Reading a minibinder interface on an ImmA/IrrE family metallo-endopeptidase

A tyrosine sits on a strand of the target, a bacterial metallo-endopeptidase of the ImmA/IrrE family, offering both an aromatic ring to pack against and a hydroxyl for hydrogen bonding. Here we follow substitutions in a 75-residue minibinder modelled against this tyrosine and the surface around it. Every structure, and every judgment that binding rises, falls or holds, is computed rather than measured.

The target sequence is: MLYERLESLEKSTDFGLNKRPLGYGDFKRICKKYQIFVQEKPLLSELKGIFTWYGENPYICISSRLPERERTFIAFCELGHFFLHDRSNHFFTKMQDKWQLGEMEYHTRVFAQLAIVPTPDLIEIFNKRREARKPMNFRYLSELTELYHTTFQIMDSRLRIFYDYIFTRPDVLGHKESLLA

The starting binder, our first lead, is: SSFEYFPPNFPNPEKFFEPLDIIVEFVELILSSDLSLEEIARKVDKVFEVANRPAQSGESADSDELEEALEAVVE

Backbone model:
Amino acid sequence: MLYERLESLEKSTDFGLNKRPLGYGDFKRICKKYQIFVQEKPLLSELKGIFTWYGENPYICISSRLPERERTFIAFCELGHFFLHDRSNHFFTKMQDKWQLGEMEYHTRVFAQLAIVPTPDLIEIFNKRREARKPMNFRYLSELTELYHTTFQIMDSRLRIFYDYIFTRPDVLGHKESLLA
Amino acid sequence: SSFEYFPPNFPNPEKFFEPLDIIVEFVELILSSDLSLEEIARKVDKVFEVANRPAQSGESADSDELEEALEAVVE
Repeated sequence: MLYERLESLEKSTDFGLNKRPLGYGDFKRICKKYQIFVQEKPLLSELKGIFTWYGENPYICISSRLPERERTFIAFCELGHFFLHDRSNHFFTKMQDKWQLGEMEYHTRVFAQLAIVPTPDLIEIFNKRREARKPMNFRYLSELTELYHTTFQIMDSRLRIFYDYIFTRPDVLGHKESLLA
Repeated sequence: SSFEYFPPNFPNPEKFFEPLDIIVEFVELILSSDLSLEEIARKVDKVFEVANRPAQSGESADSDELEEALEAVVE
């Protein structure tokens, strides 16, 4: 199960996954620690990044043509392959992907979103916003987008994951209250 | 190509990135072809299958062997 794997990863690593906002500097630090070779280079517009193994070495290539905020997101997506998709599991999952289309890419998108915008931050922000009786409108989305140095599309996607999470686990908000006031 | 994230203890960083350069070259060659989307997807998958092959007890291919294997994929 993806979220069980992500929770296990959060506990077994020390780089702050889903604990504090991570940026491109953190991506570089993590890659150095895990001996992941990283290169930025201009790529065709269709190609935003690559993760691959060769021999015993993992490699990430990121398009130097990407805007800064998208580059950070793509970098964490590729790093997601390293942590979520081992070599053996990669081959097995790839055959299943023909039936499900994009499952591995979905996994890395969730990984990257948790790295950039952690759940504990959103719990605190959501509780404060709800207690202040402020609407969860476009201005709210815009403020969060800037706060986490990301894009509207990524932040919107992150909030949808967060809302699904608290809908199924309302106890994480610290009170047994309605999800909406 | 640019080298931005290089471990400081490696005296010849270009040799460590040569496999990545080759893989990128072949992926981009496939992406720029006149092939159908289905054939492009199949060939790109094959590139990664070749590149991601698990190491077997001392098994490793140099960059020339990787390039030869990938030339067969794009034919």

The tyrosine is the target's Tyr54, initially met by the binder's Pro19, Leu66 and the backbone of Ala61 and Asp62. The binder's opening loop lies by the target's Lys28 and Glu40, its first helix runs from the target's Phe37 and Tyr59 to a leucine-rich loop, and its second helix covers the target's Thr52 and Trp53.

With Tyr5→Ser/Glu28→Arg/Ala51→Glu introduced, predicted affinity falls sharply. In the current lead, the binder's Tyr5 rests on the target's Lys28 and Val38 and hydrogen-bonds to its Tyr24 and Glu40. The binder's Glu28 meets the leucine-rich loop, while its Ala51 only grazes the target. The variant cannot be placed reliably. Serine lacks tyrosine's ring and reach, but either new charge could also be responsible.

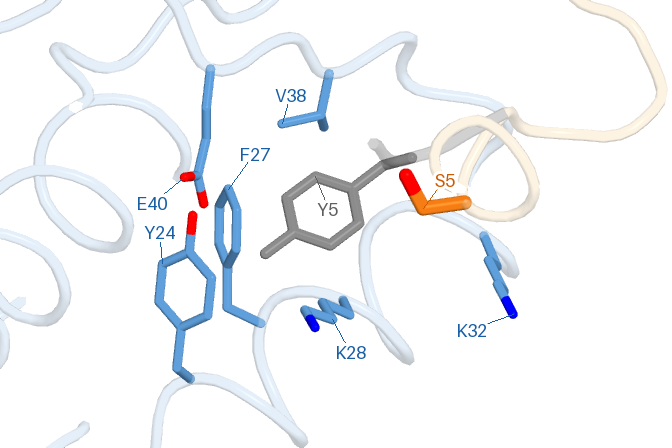
Tyr5→Ser laid onto the earlier pose, with the old side chain gray, the new one orange and target residues, including Tyr24, Lys28, Val38 and Glu40, blue. In every panel, a dashed line is a polar contact in that particular model; the text follows the consensus of the predictions, so the two can differ.

For Phe10→Tyr/Leu20→Thr/Glu49→Leu, predicted binding deteriorates greatly relative to the current lead. The binder's Phe10 normally lies against the target's Phe37, and its Leu20, in the first helix, against the target's Tyr59 and Cys61. Binder Glu49 has no lasting partner. No dependable complex emerges, so we can only infer that small, polar threonine covers this hydrophobic patch poorly.

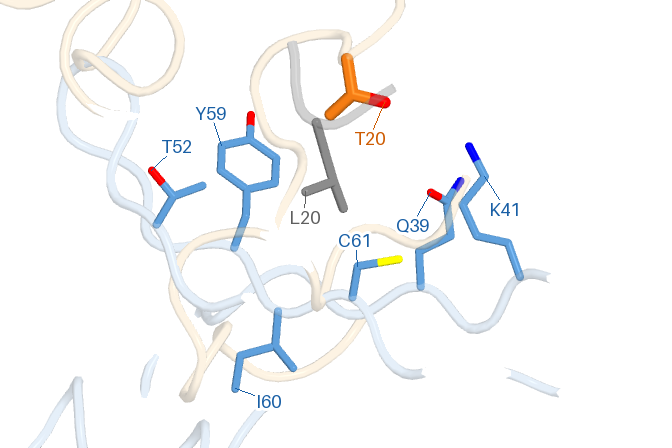
Leu20→Thr laid onto the earlier pose, near the target's Thr52, Tyr59 and Cys61.

Glu28→Leu/Asp62→Glu appears to impair modelled binding severely. The binder's Glu28 lies along the target's Leu43 and Leu44 and hydrogen-bonds to the latter's backbone, which a leucine side chain cannot do. The binder's loop residue Asp62 bonds to the target's Tyr54 through its own backbone, which glutamate could in principle preserve. That casts suspicion on position 28, although the variant's placement is too uncertain to check.

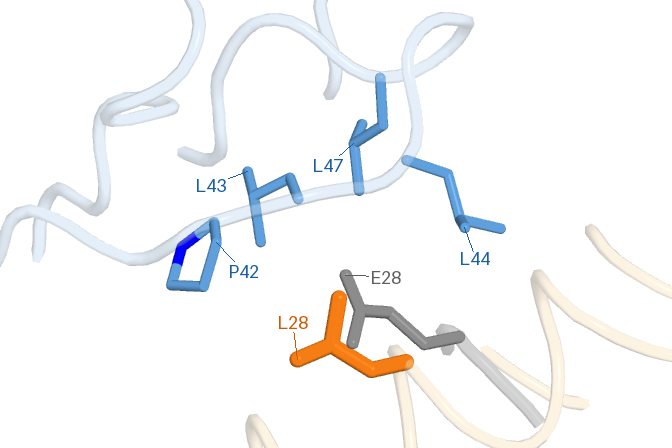
Glu28→Leu beside the target's Pro42, Leu43, Leu44 and Leu47.

The expected effect of Phe16→Tyr/Leu31→Phe is that binding gets neither stronger nor weaker. In the binder's first helix, Tyr16 keeps the backbone hydrogen bond to the target's Tyr59 and adds contact with its Phe37. Binder Phe31 reaches beyond the target's Leu47 to Glu46 and Met95. However, the binder's Asn52, Arg53 and Asp62 lose hydrogen bonds, perhaps cancelling the extra packing. Neither substitution is kept.

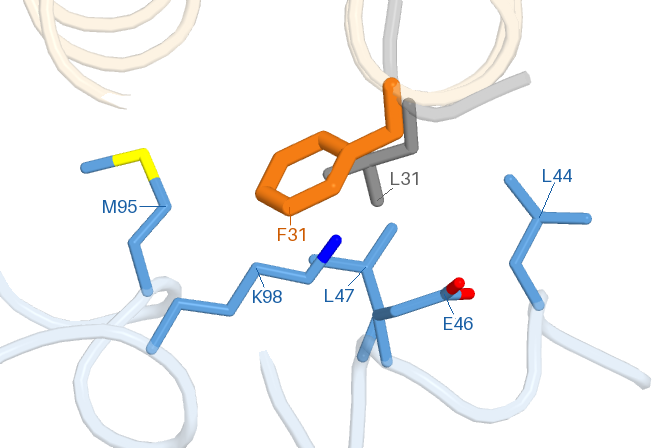
Leu31→Phe among the target's Glu46, Leu47 and Met95.

The variant Phe17→Tyr/Ser63→Asp is predicted to be strongly destabilizing for binding. In the current lead, Phe17 of the first helix nestles among the target's Phe37, Val38, Gln39 and Tyr59, while Ser63 of the third helix just brushes the target's Tyr54. The variant has no trustworthy bound arrangement. Burying a hydroxyl without a partner is costly and might explain this, but the new aspartate cannot be excluded.

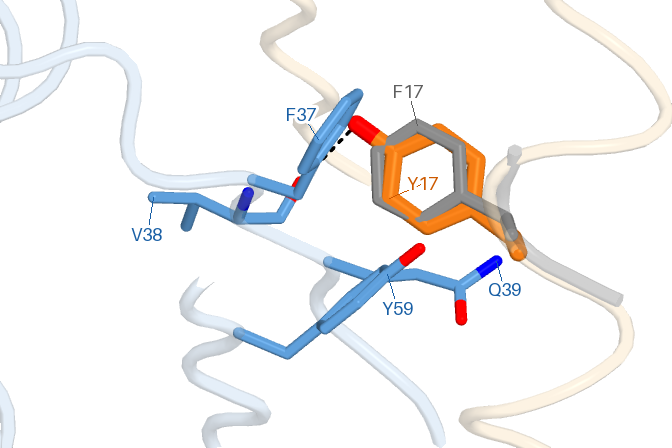
Phe17→Tyr with the target's Phe37, Val38, Gln39 and Tyr59.

When Glu4→Val/Glu28→Leu is introduced into the current lead, predicted binding is weakened. The binder's Val4 gives up a salt bridge to the target's Lys28. Its Leu28 contacts the target's Leu44 and Leu47 but loses the hydrogen bond to the loop backbone, and the whole binder shifts. Either lost polar contact could matter: even a loop rich in leucines has backbone groups that need partners.

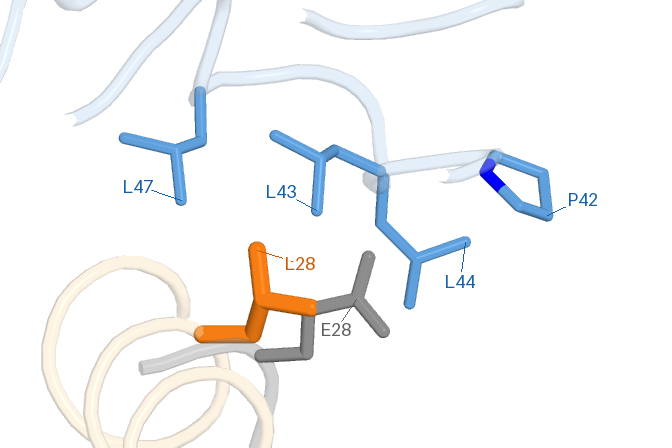
Glu28→Leu against the target's Leu43, Leu44 and Leu47.

With Phe17→Glu/Leu20→Met introduced, computed affinity drops steeply. Where the binder's Phe17 sat against the target's Phe37 and Tyr59, Glu17 merely skims the target's Gln39. The binder's Met20 keeps contact with the target's Tyr59 and trades its Cys61 for Tyr54. Since methionine still packs, exchanging an aromatic ring for a charge seems the likelier cause.

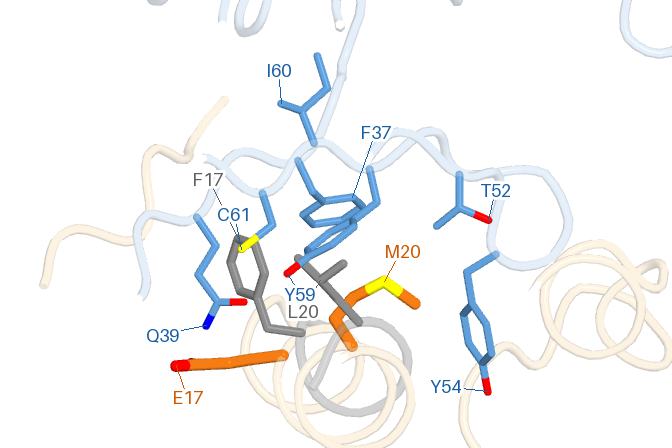
Phe17→Glu and Leu20→Met near the target's Phe37, Gln39, Tyr54 and Tyr59.

For Ser1→Asp/Phe17→Gln, modelled binding deteriorates relative to the current lead. The binder's first residue has little contact before or after, and its Gln17 retains only a faint touch on the target's Gln39. Binder Phe3 settles onto the target's Lys28 and Glu40, but that does not rescue the variant. Glutamine is neutral, which suggests that losing the ring hurts even without a charge at position 17.

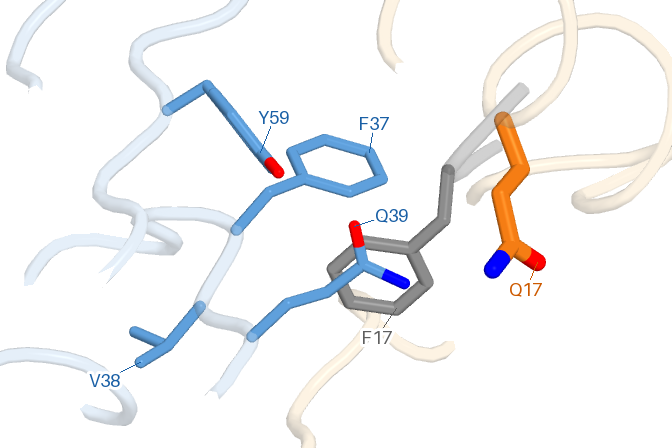
Phe17→Gln facing the target's Phe37, Val38, Gln39 and Tyr59.

Tyr5→Leu/Phe17→Glu appears to do heavy damage to predicted binding. Leucine cannot reproduce the hydrogen bonds from the binder's Tyr5 to the target's Tyr24 and Glu40, and glutamate is a poor match for the target's Phe37 and Tyr59. No convincing complex forms in the model, plausibly because the opening loop and first helix lose their holds together.

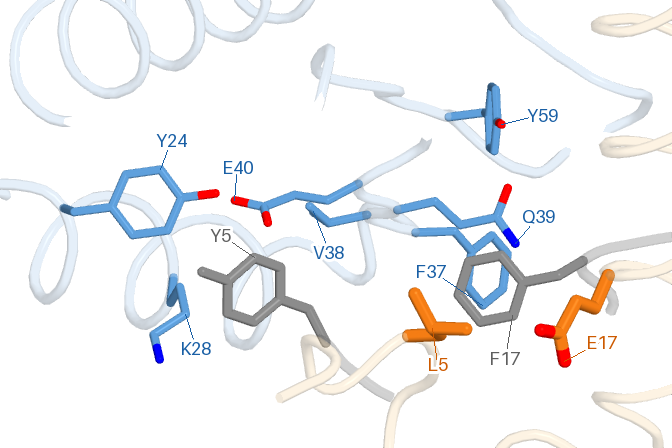
Tyr5→Leu and Phe17→Glu with the target's Tyr24, Phe37, Glu40 and Tyr59.

The expected effect of Phe17→Asn/Leu20→Pro/Asp21→Glu is that binding gets much weaker. Besides removing the ring at binder position 17, this puts proline, which lacks a backbone amide hydrogen, into the first helix. It also lengthens the side chain that forms a salt bridge with the target's Lys41. With no reliable placement, these possible costs cannot be separated.

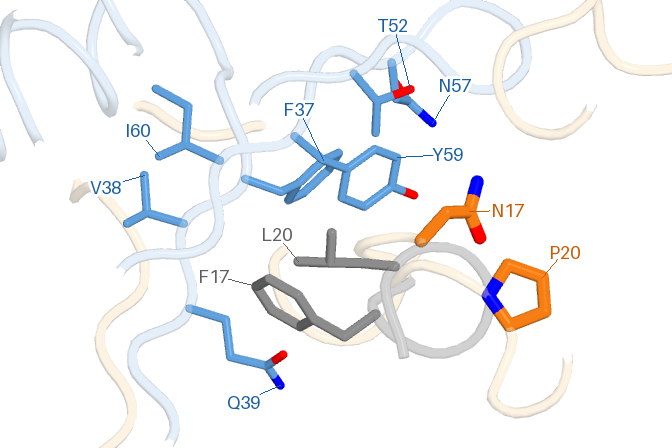
Phe17→Asn and Leu20→Pro laid onto the earlier pose, near the target's Phe37, Gln39 and Tyr59.

The variant Ser32→Pro/Asn52→Ala is computed to be highly destabilizing for binding. Asn52, in the binder's second helix, hydrogen-bonds to the target's Thr52 and the backbone of its Trp53, bonds that alanine's methyl group cannot make. The binder's Ser32 hardly reaches the target's Leu44, but proline there could distort the first helix. The bound arrangement is uncertain, leaving both explanations open.

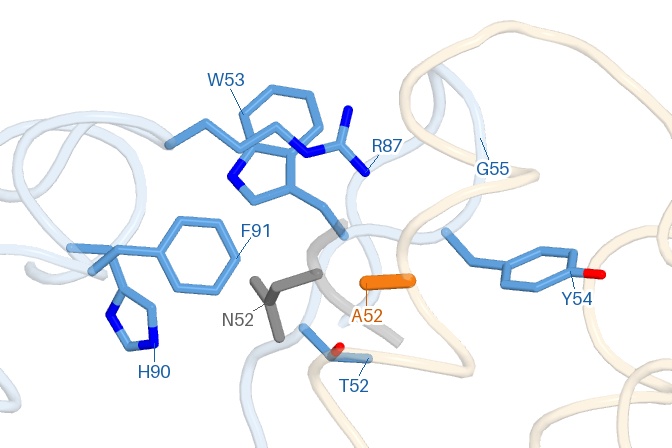
Asn52→Ala laid onto the earlier pose, by the target's Thr52, Trp53, Arg87 and His90.

When Ile23→Lys/Asp62→Gly enters the current lead, predicted binding is greatly weakened. The binder's Ile23 has only glancing contact with the target's Thr52, and its Asp62 meets the target's Tyr54 through backbone alone, so the old contacts explain little and no dependable new ones are available. Lysine may bring charge into a sheltered spot, or glycine may loosen the loop.

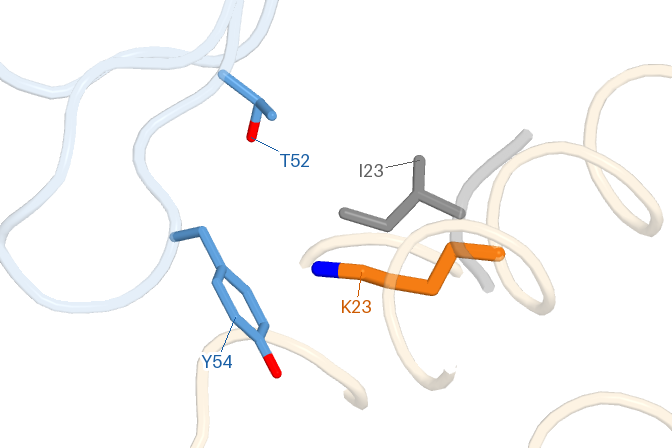
Ile23→Lys next to the target's Thr52 and Tyr54.

With Phe3→Tyr/Glu4→Arg/Leu20→Met introduced, predicted affinity rises. Whereas the binder's Phe3 only grazed the target, Tyr3 lies against the target's Lys28, Val38 and Glu40 and pairs backbone to backbone with that glutamate. The binder's Arg4 forfeits the salt bridge to the target's Lys28, and its flexible Met20 leaves the target's Cys61 to span Tyr54 and Tyr59. The binder shifts, bringing its Tyr5 onto the target's Lys32 and Ile36 and its Pro7 onto the target's Gln35.

A better-seated opening loop may outweigh the lost salt bridge, but no single substitution can claim the gain. Binder Phe3 made the same backbone bond in an earlier, unsuccessful variant, so that bond does not require tyrosine. All three substitutions are carried forward as the current lead.

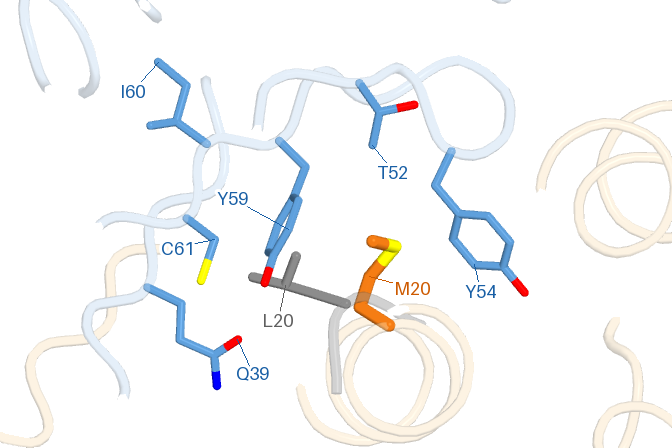
Leu20→Met among the target's Tyr54, Tyr59 and Cys61.

For Phe10→Ile/Phe17→Gln, computed binding deteriorates badly relative to this lead. The binder's Ile10 still contacts the target's Phe37, but its Gln17 loses the target's Phe37 and Tyr59, and its Tyr5 loses packing against the target's Ile36 and Val38. The ring at position 17 seems to matter in the shifted arrangement too.

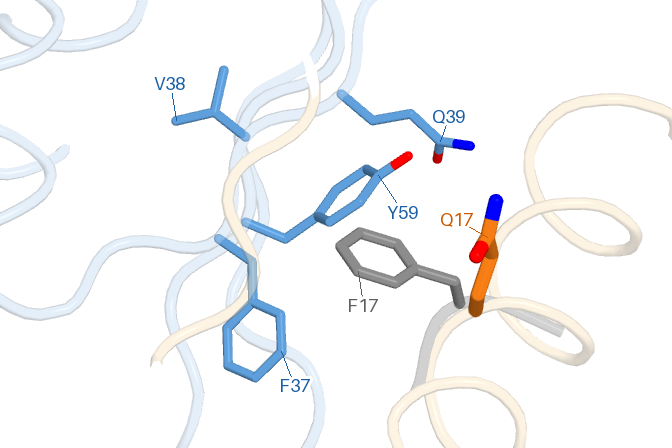
Phe17→Gln beside the target's Phe37, Gln39 and Tyr59.

Glu49→Gln/Asn52→Ser appears to have essentially no effect on predicted binding. Binder position 49 makes no steady contact either way. In the current lead, Asn52 hydrogen-bonds to the backbone of the target's Trp53 and Gly55 and touches its Tyr54, whereas Ser52 simply rests on that tryptophan. Those bonds therefore look dispensable in this arrangement. The current lead stays as it is.

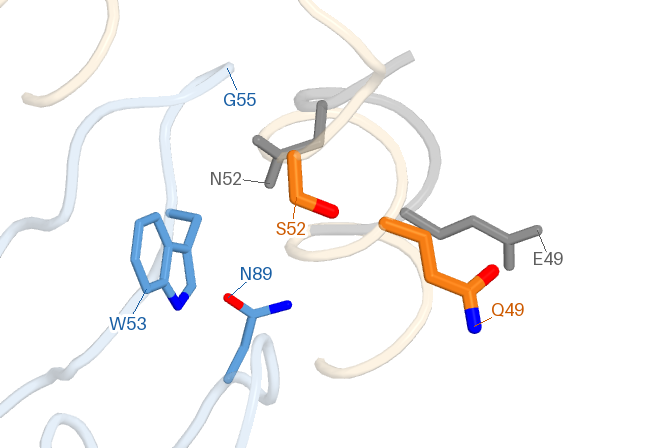
Asn52→Ser and Glu49→Gln, with the old binder laid onto the new pose, near the target's Trp53, Gly55 and Asn89.

The expected effect of Ser1→His/Phe17→Glu/Leu37→Tyr is that binding gets weaker. The binder's His1 finds no lasting partner, while Tyr37 in its second helix keeps contact with the target's Trp99 and adds Lys98. Binder Glu17 now hydrogen-bonds to the target's Gln39, but this apparently does not repay the lost packing against the target's Phe37 and Tyr59.

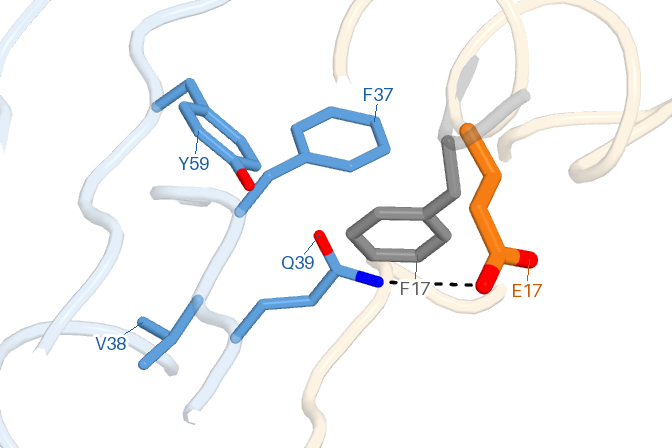
Phe17→Glu with the target's Phe37, Val38, Gln39 and Tyr59.

The variant Ser2→Gly/Pro19→Asp is predicted to be stabilizing for binding. The binder's Pro19 only packed against the target's Tyr54; Asp19 keeps that contact and adds a hydrogen bond to it. Aspartate also generally suits the start of a helix. Binder Gly2, like the serine before it, scarcely meets the target's Glu40, and binder Tyr5 loses its packing on the target's Val38. The new bond is the most visible explanation, though glycine's flexibility may contribute. Both substitutions join the current lead.

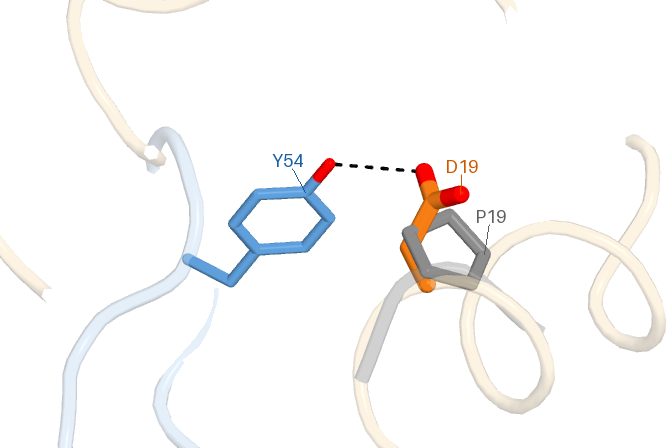
Pro19→Asp beside the target's Tyr54.

When Val27→Ala/Glu28→Asp is introduced into the current lead, modelled binding is weakened. The binder's Val27 lightly touched the target's Leu47, and Ala27 instead meets the target's Phe92. Binder Asp28 keeps glutamate's contacts, adding packing on the target's Leu47 and hydrogen bonds to its Ser45. These richer contacts do not explain the loss. One possibility is that the shorter aspartate, less comfortable within a helix, reaches the loop only with strain. Neither substitution is kept.

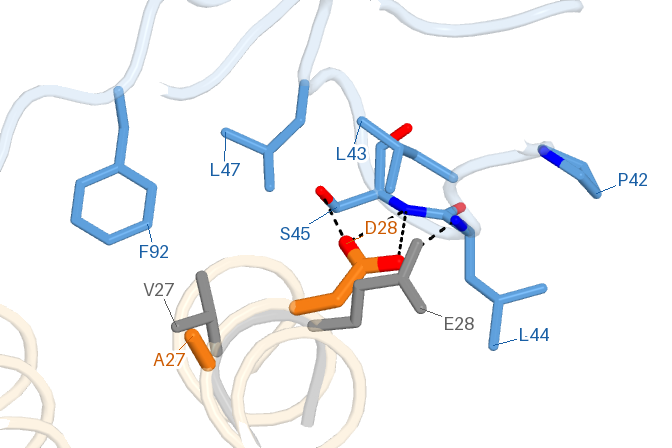
Val27→Ala and Glu28→Asp near the target's Leu43, Leu44, Ser45, Leu47 and Phe92.

The best design overall carries Ser2→Gly/Phe3→Tyr/Glu4→Arg/Pro19→Asp/Leu20→Met and is predicted to bind far better than the starting binder.

Its sequence is: SGYRYFPPNFPNPEKFFEDMDIIVEFVELILSSDLSLEEIARKVDKVFEVANRPAQSGESADSDELEEALEAVVE

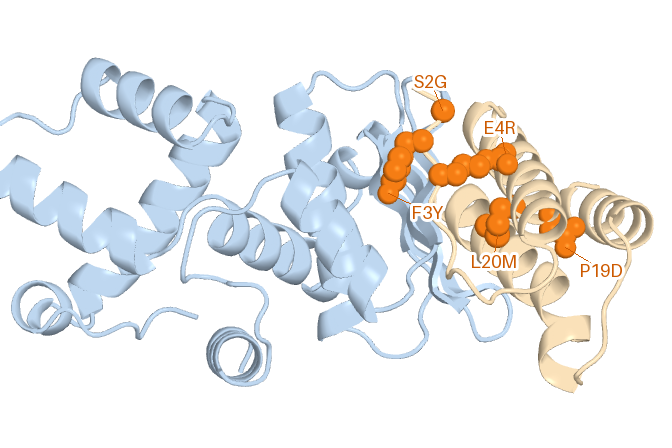
The whole final complex, with the target pale blue, the binder pale orange and the side chains that differ from the start as orange spheres.

The predictions favor, most consistently, phenylalanine at binder position 17 against the target's Phe37, Gln39 and Tyr59. Every variant with tyrosine, glutamate, glutamine or asparagine there fares worse, although each carries other substitutions too. The binder's Phe6, Phe10 and Phe16 complete an aromatic cluster around the target's Phe37. Beside the target's Tyr54, the favored design offers a hydrogen-bond acceptor at position 19 and a flexible hydrophobic side chain at position 20. Its opening loop uses Tyr3 and Tyr5 both for packing and for backbone pairing with the target's Glu40 and Val38.

Further along the binder, the predictions favor keeping Asp21 opposite the target's Lys41 and Glu28 at the backbone of the target's Leu44, with hydrophobic side chains at binder positions 24, 31, 37, 44 and 48. There seems to be room for tyrosine at position 16, phenylalanine at 31 and serine at 52, at least in the leads where they were tried. The predictions argue against leucine, arginine or aspartate at binder position 28, against losing the ring at position 5, and against new prolines in the first helix, with the caution that each was tried only alongside other changes.